Editing a minibinder against a histidine phosphatase family protein

The target, a histidine phosphatase family protein from Actinomycetota: MGQTIHFVRHGEVYNPEKILYGLQPGWRLSDRGLEMAHAVAEWSKTLNLGAIHSSPLQRAQETSVPIIANHDLKLTTDSNLIEARNIFEGKKFELGSGVLRHPKSWRYLWNPWRPSWGEPYSELINRMLKGLFAARDAASGKDAICVSHQLPIWILRSAIEGRRLLHDPRKRECSLASVTSFELNTDGMISSVSYSEPAKHLLQK

The starting minibinder, 79 residues long: MSVFEIFLKFEEYVKEEYGLSKEEQEYLETAFHKFMDQLEEAGIDDEEEKKKMFLEWFKNNMGMSDEEMEEMKRKIGLI

Here is the predicted structure of the unmutated complex.
Amino acid sequence: MGQTIHFVRHGEVYNPEKILYGLQPGWRLSDRGLEMAHAVAEWSKTLNLGAIHSSPLQRAQETSVPIIANHDLKLTTDSNLIEARNIFEGKKFELGSGVLRHPKSWRYLWNPWRPSWGEPYSELINRMLKGLFAARDAASGKDAICVSHQLPIWILRSAIEGRRLLHDPRKRECSLASVTSFELNTDGMISSVSYSEPAKHLLQK
Amino acid sequence: MSVFEIFLKFEEYVKEEYGLSKEEQEYLETAFHKFMDQLEEAGIDDEEEKKKMFLEWFKNNMGMSDEEMEEMKRKIGLI
């Protein structure tokens, strides 16, 4: 009997003005997003859950609420599950790359608006694995749910399945409120990945 | 040409032109993925709108002038 760690992408966010909100706090689920969360909660009733963990972002926390209601568990907030970061947020850019050697790139260094470069793949994978293993351990042999975000979930799956990490975004398999399930072997290591869409009927075309 | 295909050509151009290390290439790639994820989550589905927003994003993300951006577009055959 294998232990499974289920990664849930949060439901749809209320965003009528189509703002690119990123890591900004305060972005709540839409009415449809709440319906998506309830669909995941209904799906989760068949699971023997020992732990429910969530990204600290409001949209993930809100997606977790209906799921918790179906299980006698407390929600654990785990910052490892947060959305993909920009590497320069709160840190100085370490200068020593080939960018510094090329004269045209020197204008980049003087730009008062510094571009936000993404989190390296290895850091994203490492923290998502830490989140997975924390949930594994907290669940004490039962299944766990981790509520997180599209890119971190897809990159983790891609790494496990040996896919290229640079990918065509149109080909991702990680719809809103979808479930990416990582089955663990007896050594506690990931042995397979499966995918389900409890909220498929709520997805817009 | 899709936004992803344009990105691949832009990445190759800036890799050569700026001499990006493999680590810097990964930073750029994950930034691209994050940007495309943000477009999807905002419900921006129109391909022409996505292309316009991507071009502006890439220019700003790399700190390129309008002239540098136009030169890159010409070199890769986008204009």

The binder's second helix runs past target loop residues W117 to P120 and neighbouring Y121, toward a polar pocket containing target R9, E83, Q150 and R172. Its first helix rests on the target stretch from L166 to P169. All structures and outcomes here are computed predictions, unverified by experiment. Each design is built on and compared with the baseline, the best design so far.

What is the predicted binding consequence of G19R? None. The loop glycine only grazes target G98, while arginine reaches target H102 without evident benefit. The start remains the baseline.

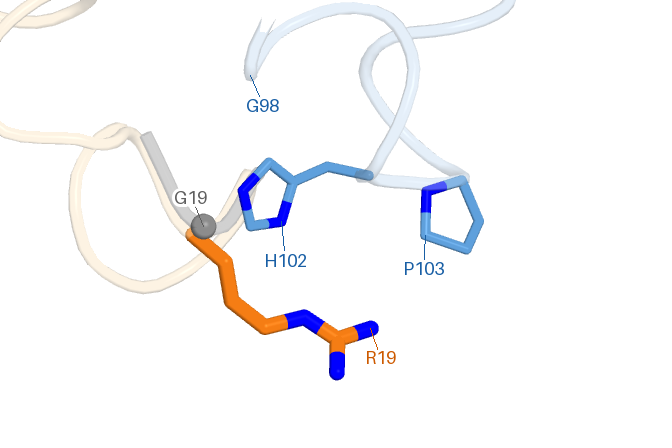
G19R near target G98, H102 and P103, with the old residue gray, the new one orange and the target blue. These views use one predicted model apiece and draw its polar contacts as dashes; a bond that most other predictions lack is treated as absent in the text.

Is predicted binding stronger or weaker with E24Q/T30S? Neither; about equal. In the second helix, Q24 gives up glutamate's hydrogen bond to target S97, while S30 keeps threonine's bond to the target E119 backbone. The binder shifts, gaining a backbone hydrogen bond from its Y18 to target R107 but losing some packing on target W117 and L166. The pair is set aside.

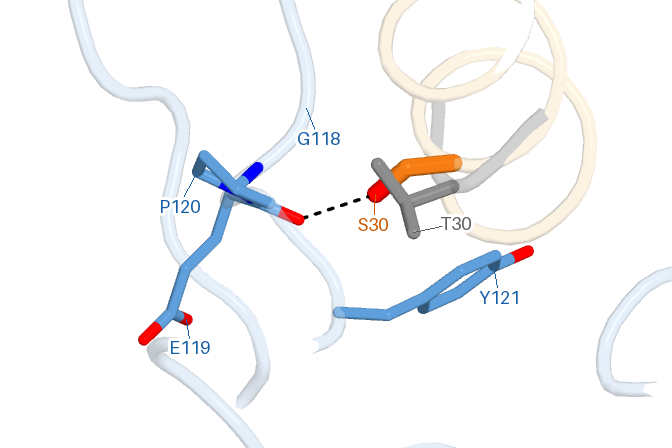
T30S beside target G118, E119, P120 and Y121.

I need a binder at least as good as the baseline. Is E16H/T30S predicted to clear that bar? Yes, and to surpass it. In the first helix, E16 has no lasting contact, whereas H16 makes a backbone hydrogen bond to target H102, and nearby binder Y18 engages target S105, R107 and Y108. S30 again preserves the bond to target E119. Better seating of the first helix may explain the gain, though neither edit is tested alone. Both enter the baseline.

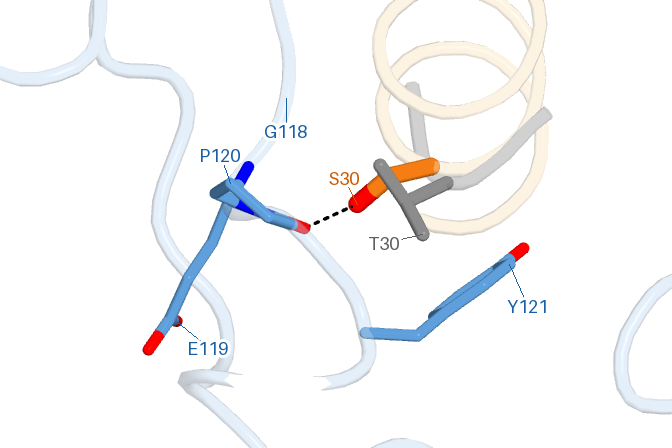
T30S with target residues G118 through Y121.

What verdict would you give K34I? Favourable; predicted binding goes up. Midway along the second helix, lysine lies against target A84 and N86, while isoleucine meets target A84, R85 and G118. A branched hydrocarbon probably suits this spot better than a flexible, charged chain with no salt bridge. The edit is carried forward.

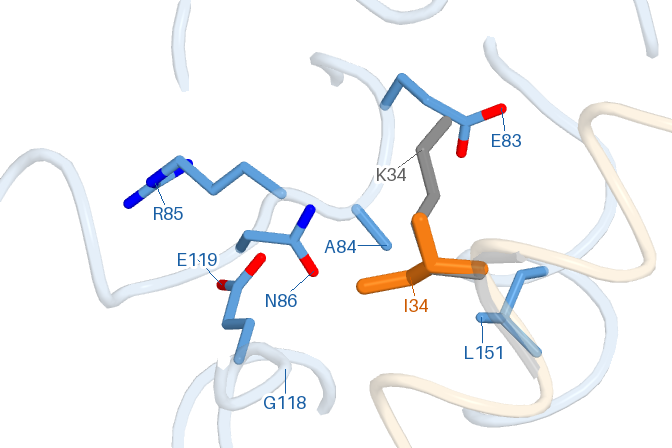
K34I among target residues including A84, R85, N86 and G118.

Would you tell me whether S2N is predicted to improve on the baseline? No, it is roughly equal. At the binder's N-terminus, asparagine rests against target R170, which serine only brushes. This peripheral contact seems to add little, and S2 stays.

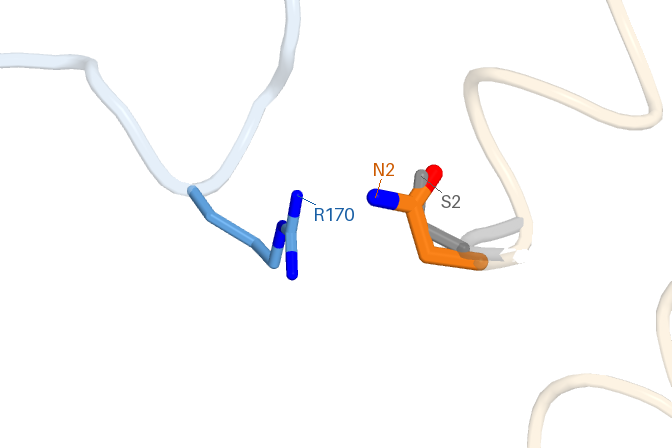
S2N next to target R170.

Briefly, what does S30H/G43Y do to modelled binding? A steep decline. H30 retains the bond to the target E119 backbone but loses serine's packing on target G118. In the loop after the second helix, Y43 meets target E12, whereas glycine skims target K18. The binder moves, and its first helix loses polar links to target H102 and K104. Added bulk at either position could be responsible, and both edits are dropped.

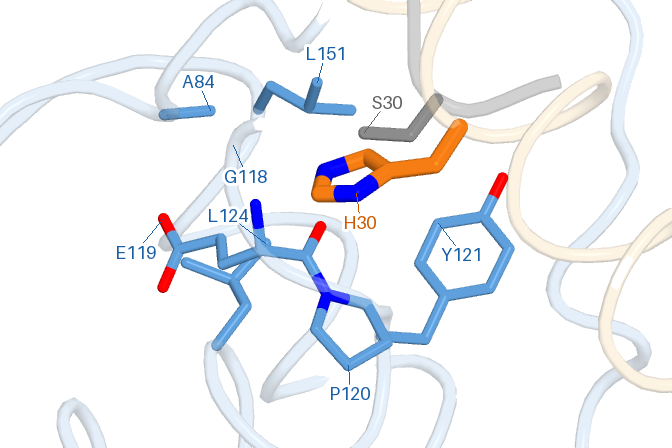
S30H among target residues including G118, E119, Y121 and L151.

Which word fits the predicted binding of Y27Q/H33N, stronger or weaker? Weaker. In the second helix, Q27 keeps tyrosine's contacts with target W117, G118 and P120. N33 still bonds to target Y121 and adds a backbone bond to target R172, but loses histidine's hold on target L166 and H167. That points to position 33, although the pair cannot prove it. Neither edit is kept.

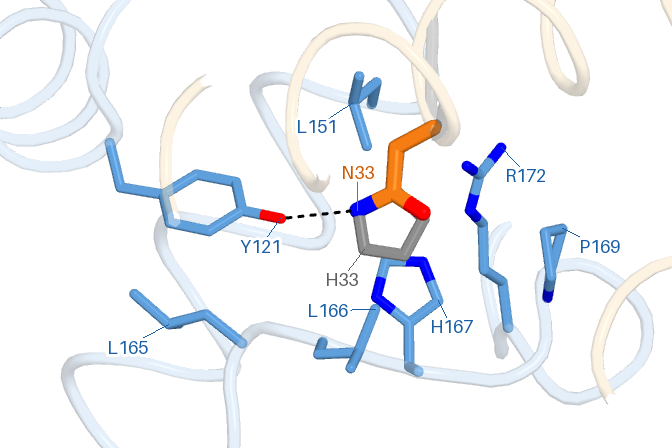
H33N with target residues including Y121, L151, L166 and H167.

Is F4T/M62F expected to bind at least as well as the baseline? No, it falls far short. In the first helix, F4 covers target L166, H167 and D168, while the smaller threonine reaches only D168. In the third helix, F62 trades a backbone hydrogen bond to target Y108 for packing on target W106. Either change could be costly, and the baseline stands.

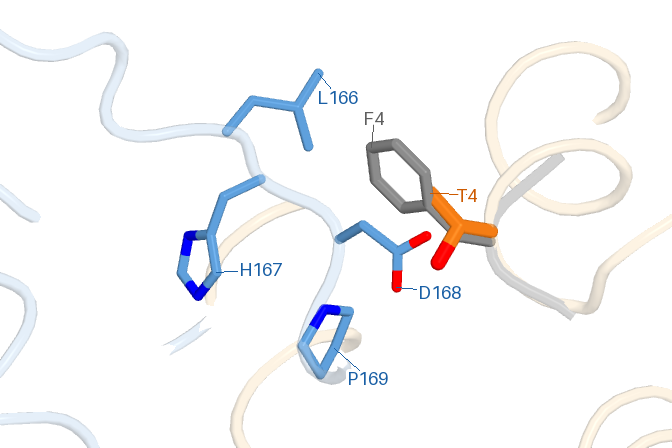
F4T beside target L166, H167, D168 and P169.

What is the verdict on H33Q/N61L? Unfavourable; predicted binding drops sharply. Q33 hydrogen-bonds to target H167 and R172 but lacks histidine's bond to target Y121 and its packing on L166. In the third helix, L61 touches target P115 and S116 but cannot replace asparagine's bond to the S116 backbone. The first helix also loses several hydrogen bonds. The blame cannot be divided, and both edits are discarded.

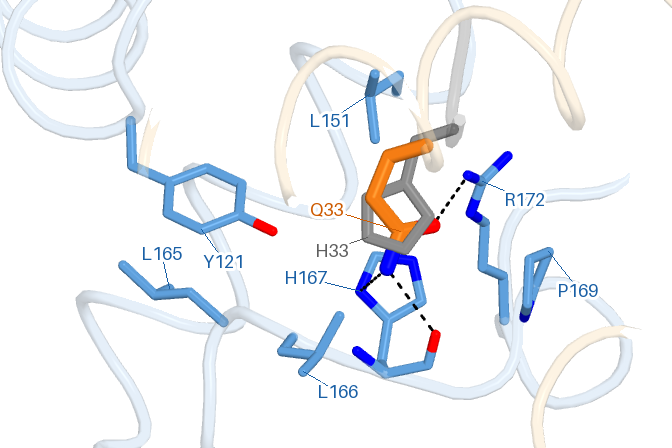
H33Q among target residues including Y121, L166, H167 and R172.

Could you say whether D37T is predicted to improve on the baseline? Yes, an improvement. On the second helix, aspartate forms a salt bridge with target R172 but sits close to negatively charged target E83. Neutral threonine hydrogen-bonds to R172 without that repulsion, which probably outweighs losing the bridge. Binder H33 and E41 also gain hydrogen bonds to the target. T37 joins the baseline.

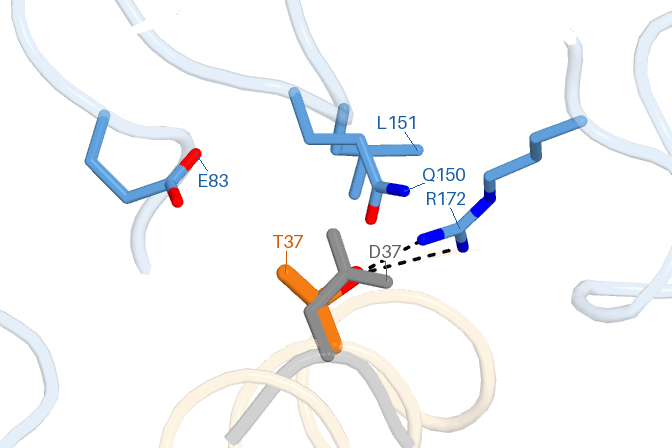
D37T with target E83, Q150, L151 and R172.

What effect does Q38M have on computed binding? None. Late in the second helix, both side chains lie against target L20 and G22, suggesting that the amide is dispensable. The baseline keeps Q38.

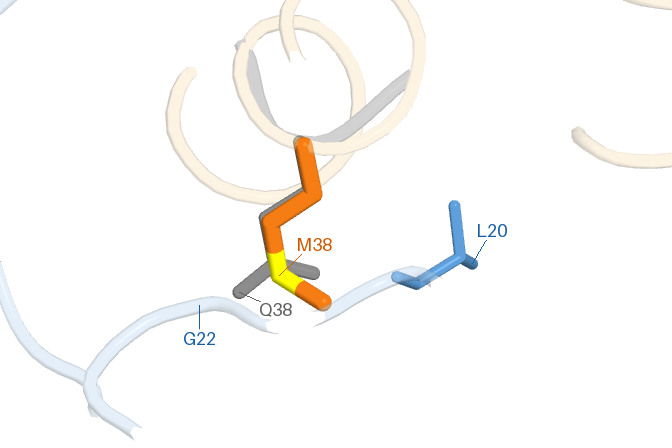
Q38M beside target L20 and G22.

Does E26G make predicted binding stronger or weaker? Neither; about equal. This second-helix glutamate hardly reaches target Y121, and glycine makes no consistent contact, so there seems little to lose. The edit is not adopted.

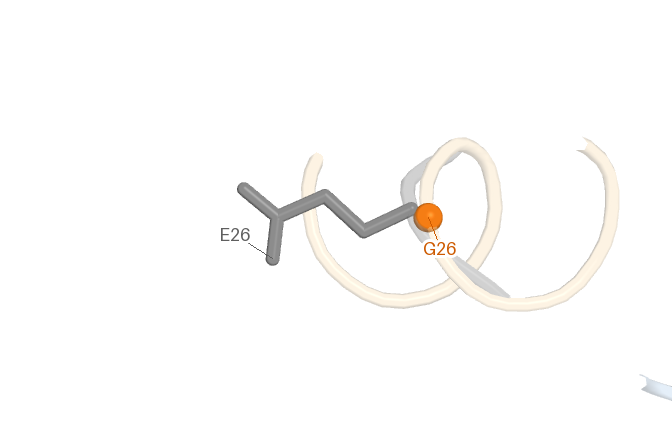
E26G, with no target residue near enough to be drawn.

Does F4Y clear the bar set by the baseline? Yes, it is predicted to match it. Tyrosine covers target L166 through P169 just as phenylalanine does, so the shared ring probably does the work. F4 stays.

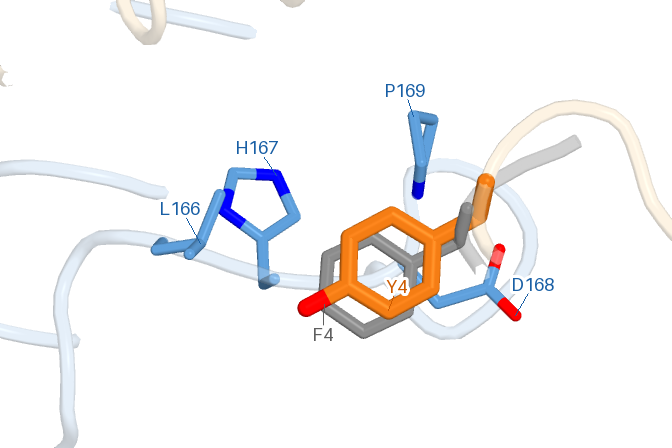
F4Y against target L166, H167, D168 and P169.

How would you judge Y27R? Neutral; modelled binding is flat. Arginine keeps the packing on target W117 and P120 and the backbone-to-backbone bond with target G118. An aromatic ring appears unnecessary here, though the baseline retains Y27.

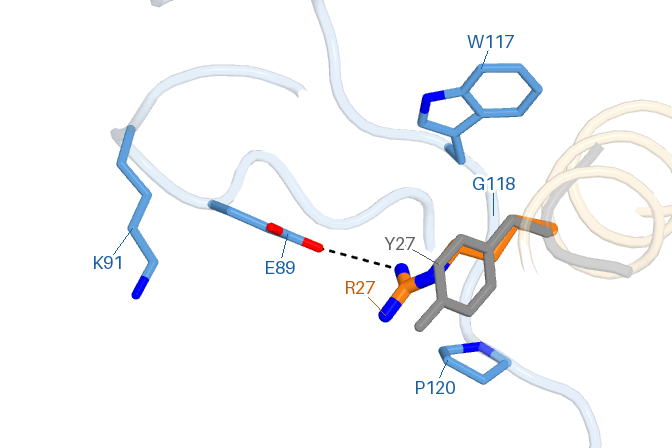
Y27R near target E89, K91, W117, G118 and P120.

Would you tell me whether H33N alone is predicted to be an improvement? No, a large step backward. Asparagine keeps contact with target Y121, L151 and R172 but loses the packing on target L166 and H167 and the hydrogen bonds to H167. It is probably too short to span the site as histidine does. H33 is retained.

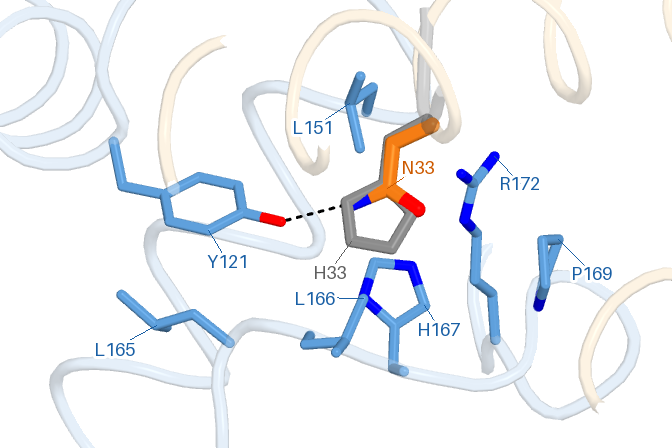
H33N among target residues including Y121, L166, H167 and R172.

What is the predicted binding consequence of F7Y? None. Either ring on the first helix only grazes target L166, so the added hydroxyl seems to have little to act on. The baseline is unchanged.

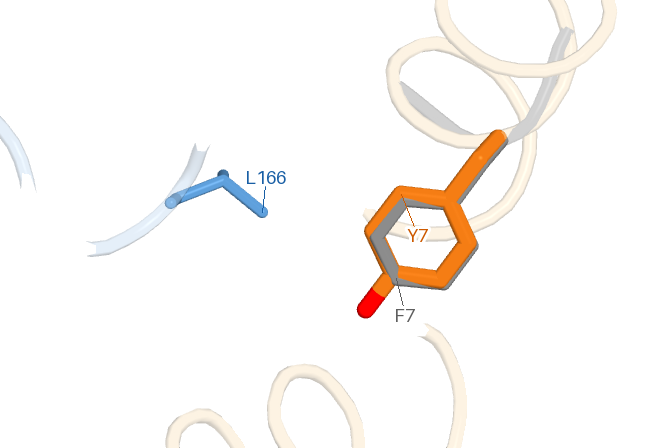
F7Y near target L166.

The best design overall carries E16H/T30S/K34I/D37T. Its interface is modelled with confidence, and it is predicted to bind far better than the start.

Its sequence: MSVFEIFLKFEEYVKHEYGLSKEEQEYLESAFHIFMTQLEEAGIDDEEEKKKMFLEWFKNNMGMSDEEMEEMKRKIGLI

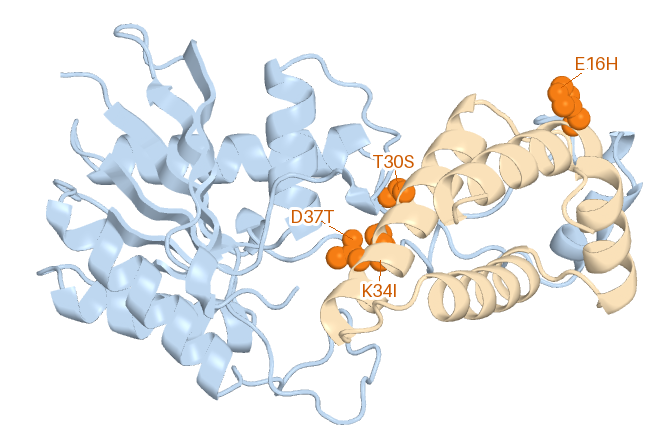
The final complex, with the target pale blue, the binder pale orange and side chains that differ from the start as orange spheres.

What does this target want from a binder? The predictions favour an interface centred on the second helix, with histidine at binder position 33 spanning target Y121, L151, L166 and H167. They prefer hydrophobic isoleucine to lysine at 34, and neutral, hydrogen-bonding threonine to aspartate at 37, near target E83. Binder E40 and E41 form salt bridges with target R9, though neither is varied. On the first helix, either phenylalanine or tyrosine at 4 covers target L166 to P169, and histidine at 16 is favoured together with serine at 30 on the second. Binder positions 2, 7, 19, 26, 27 and 38 tolerate the single edits tried, without predicted gain.

The clearest thing to avoid is shortening binder H33 to asparagine. The predictions also disfavour S30H/G43Y, F4T/M62F and H33Q/N61L as pairs, so the cautious course is to keep binder positions 30 and 43 small, 4 aromatic and 61 polar, with methionine at 62.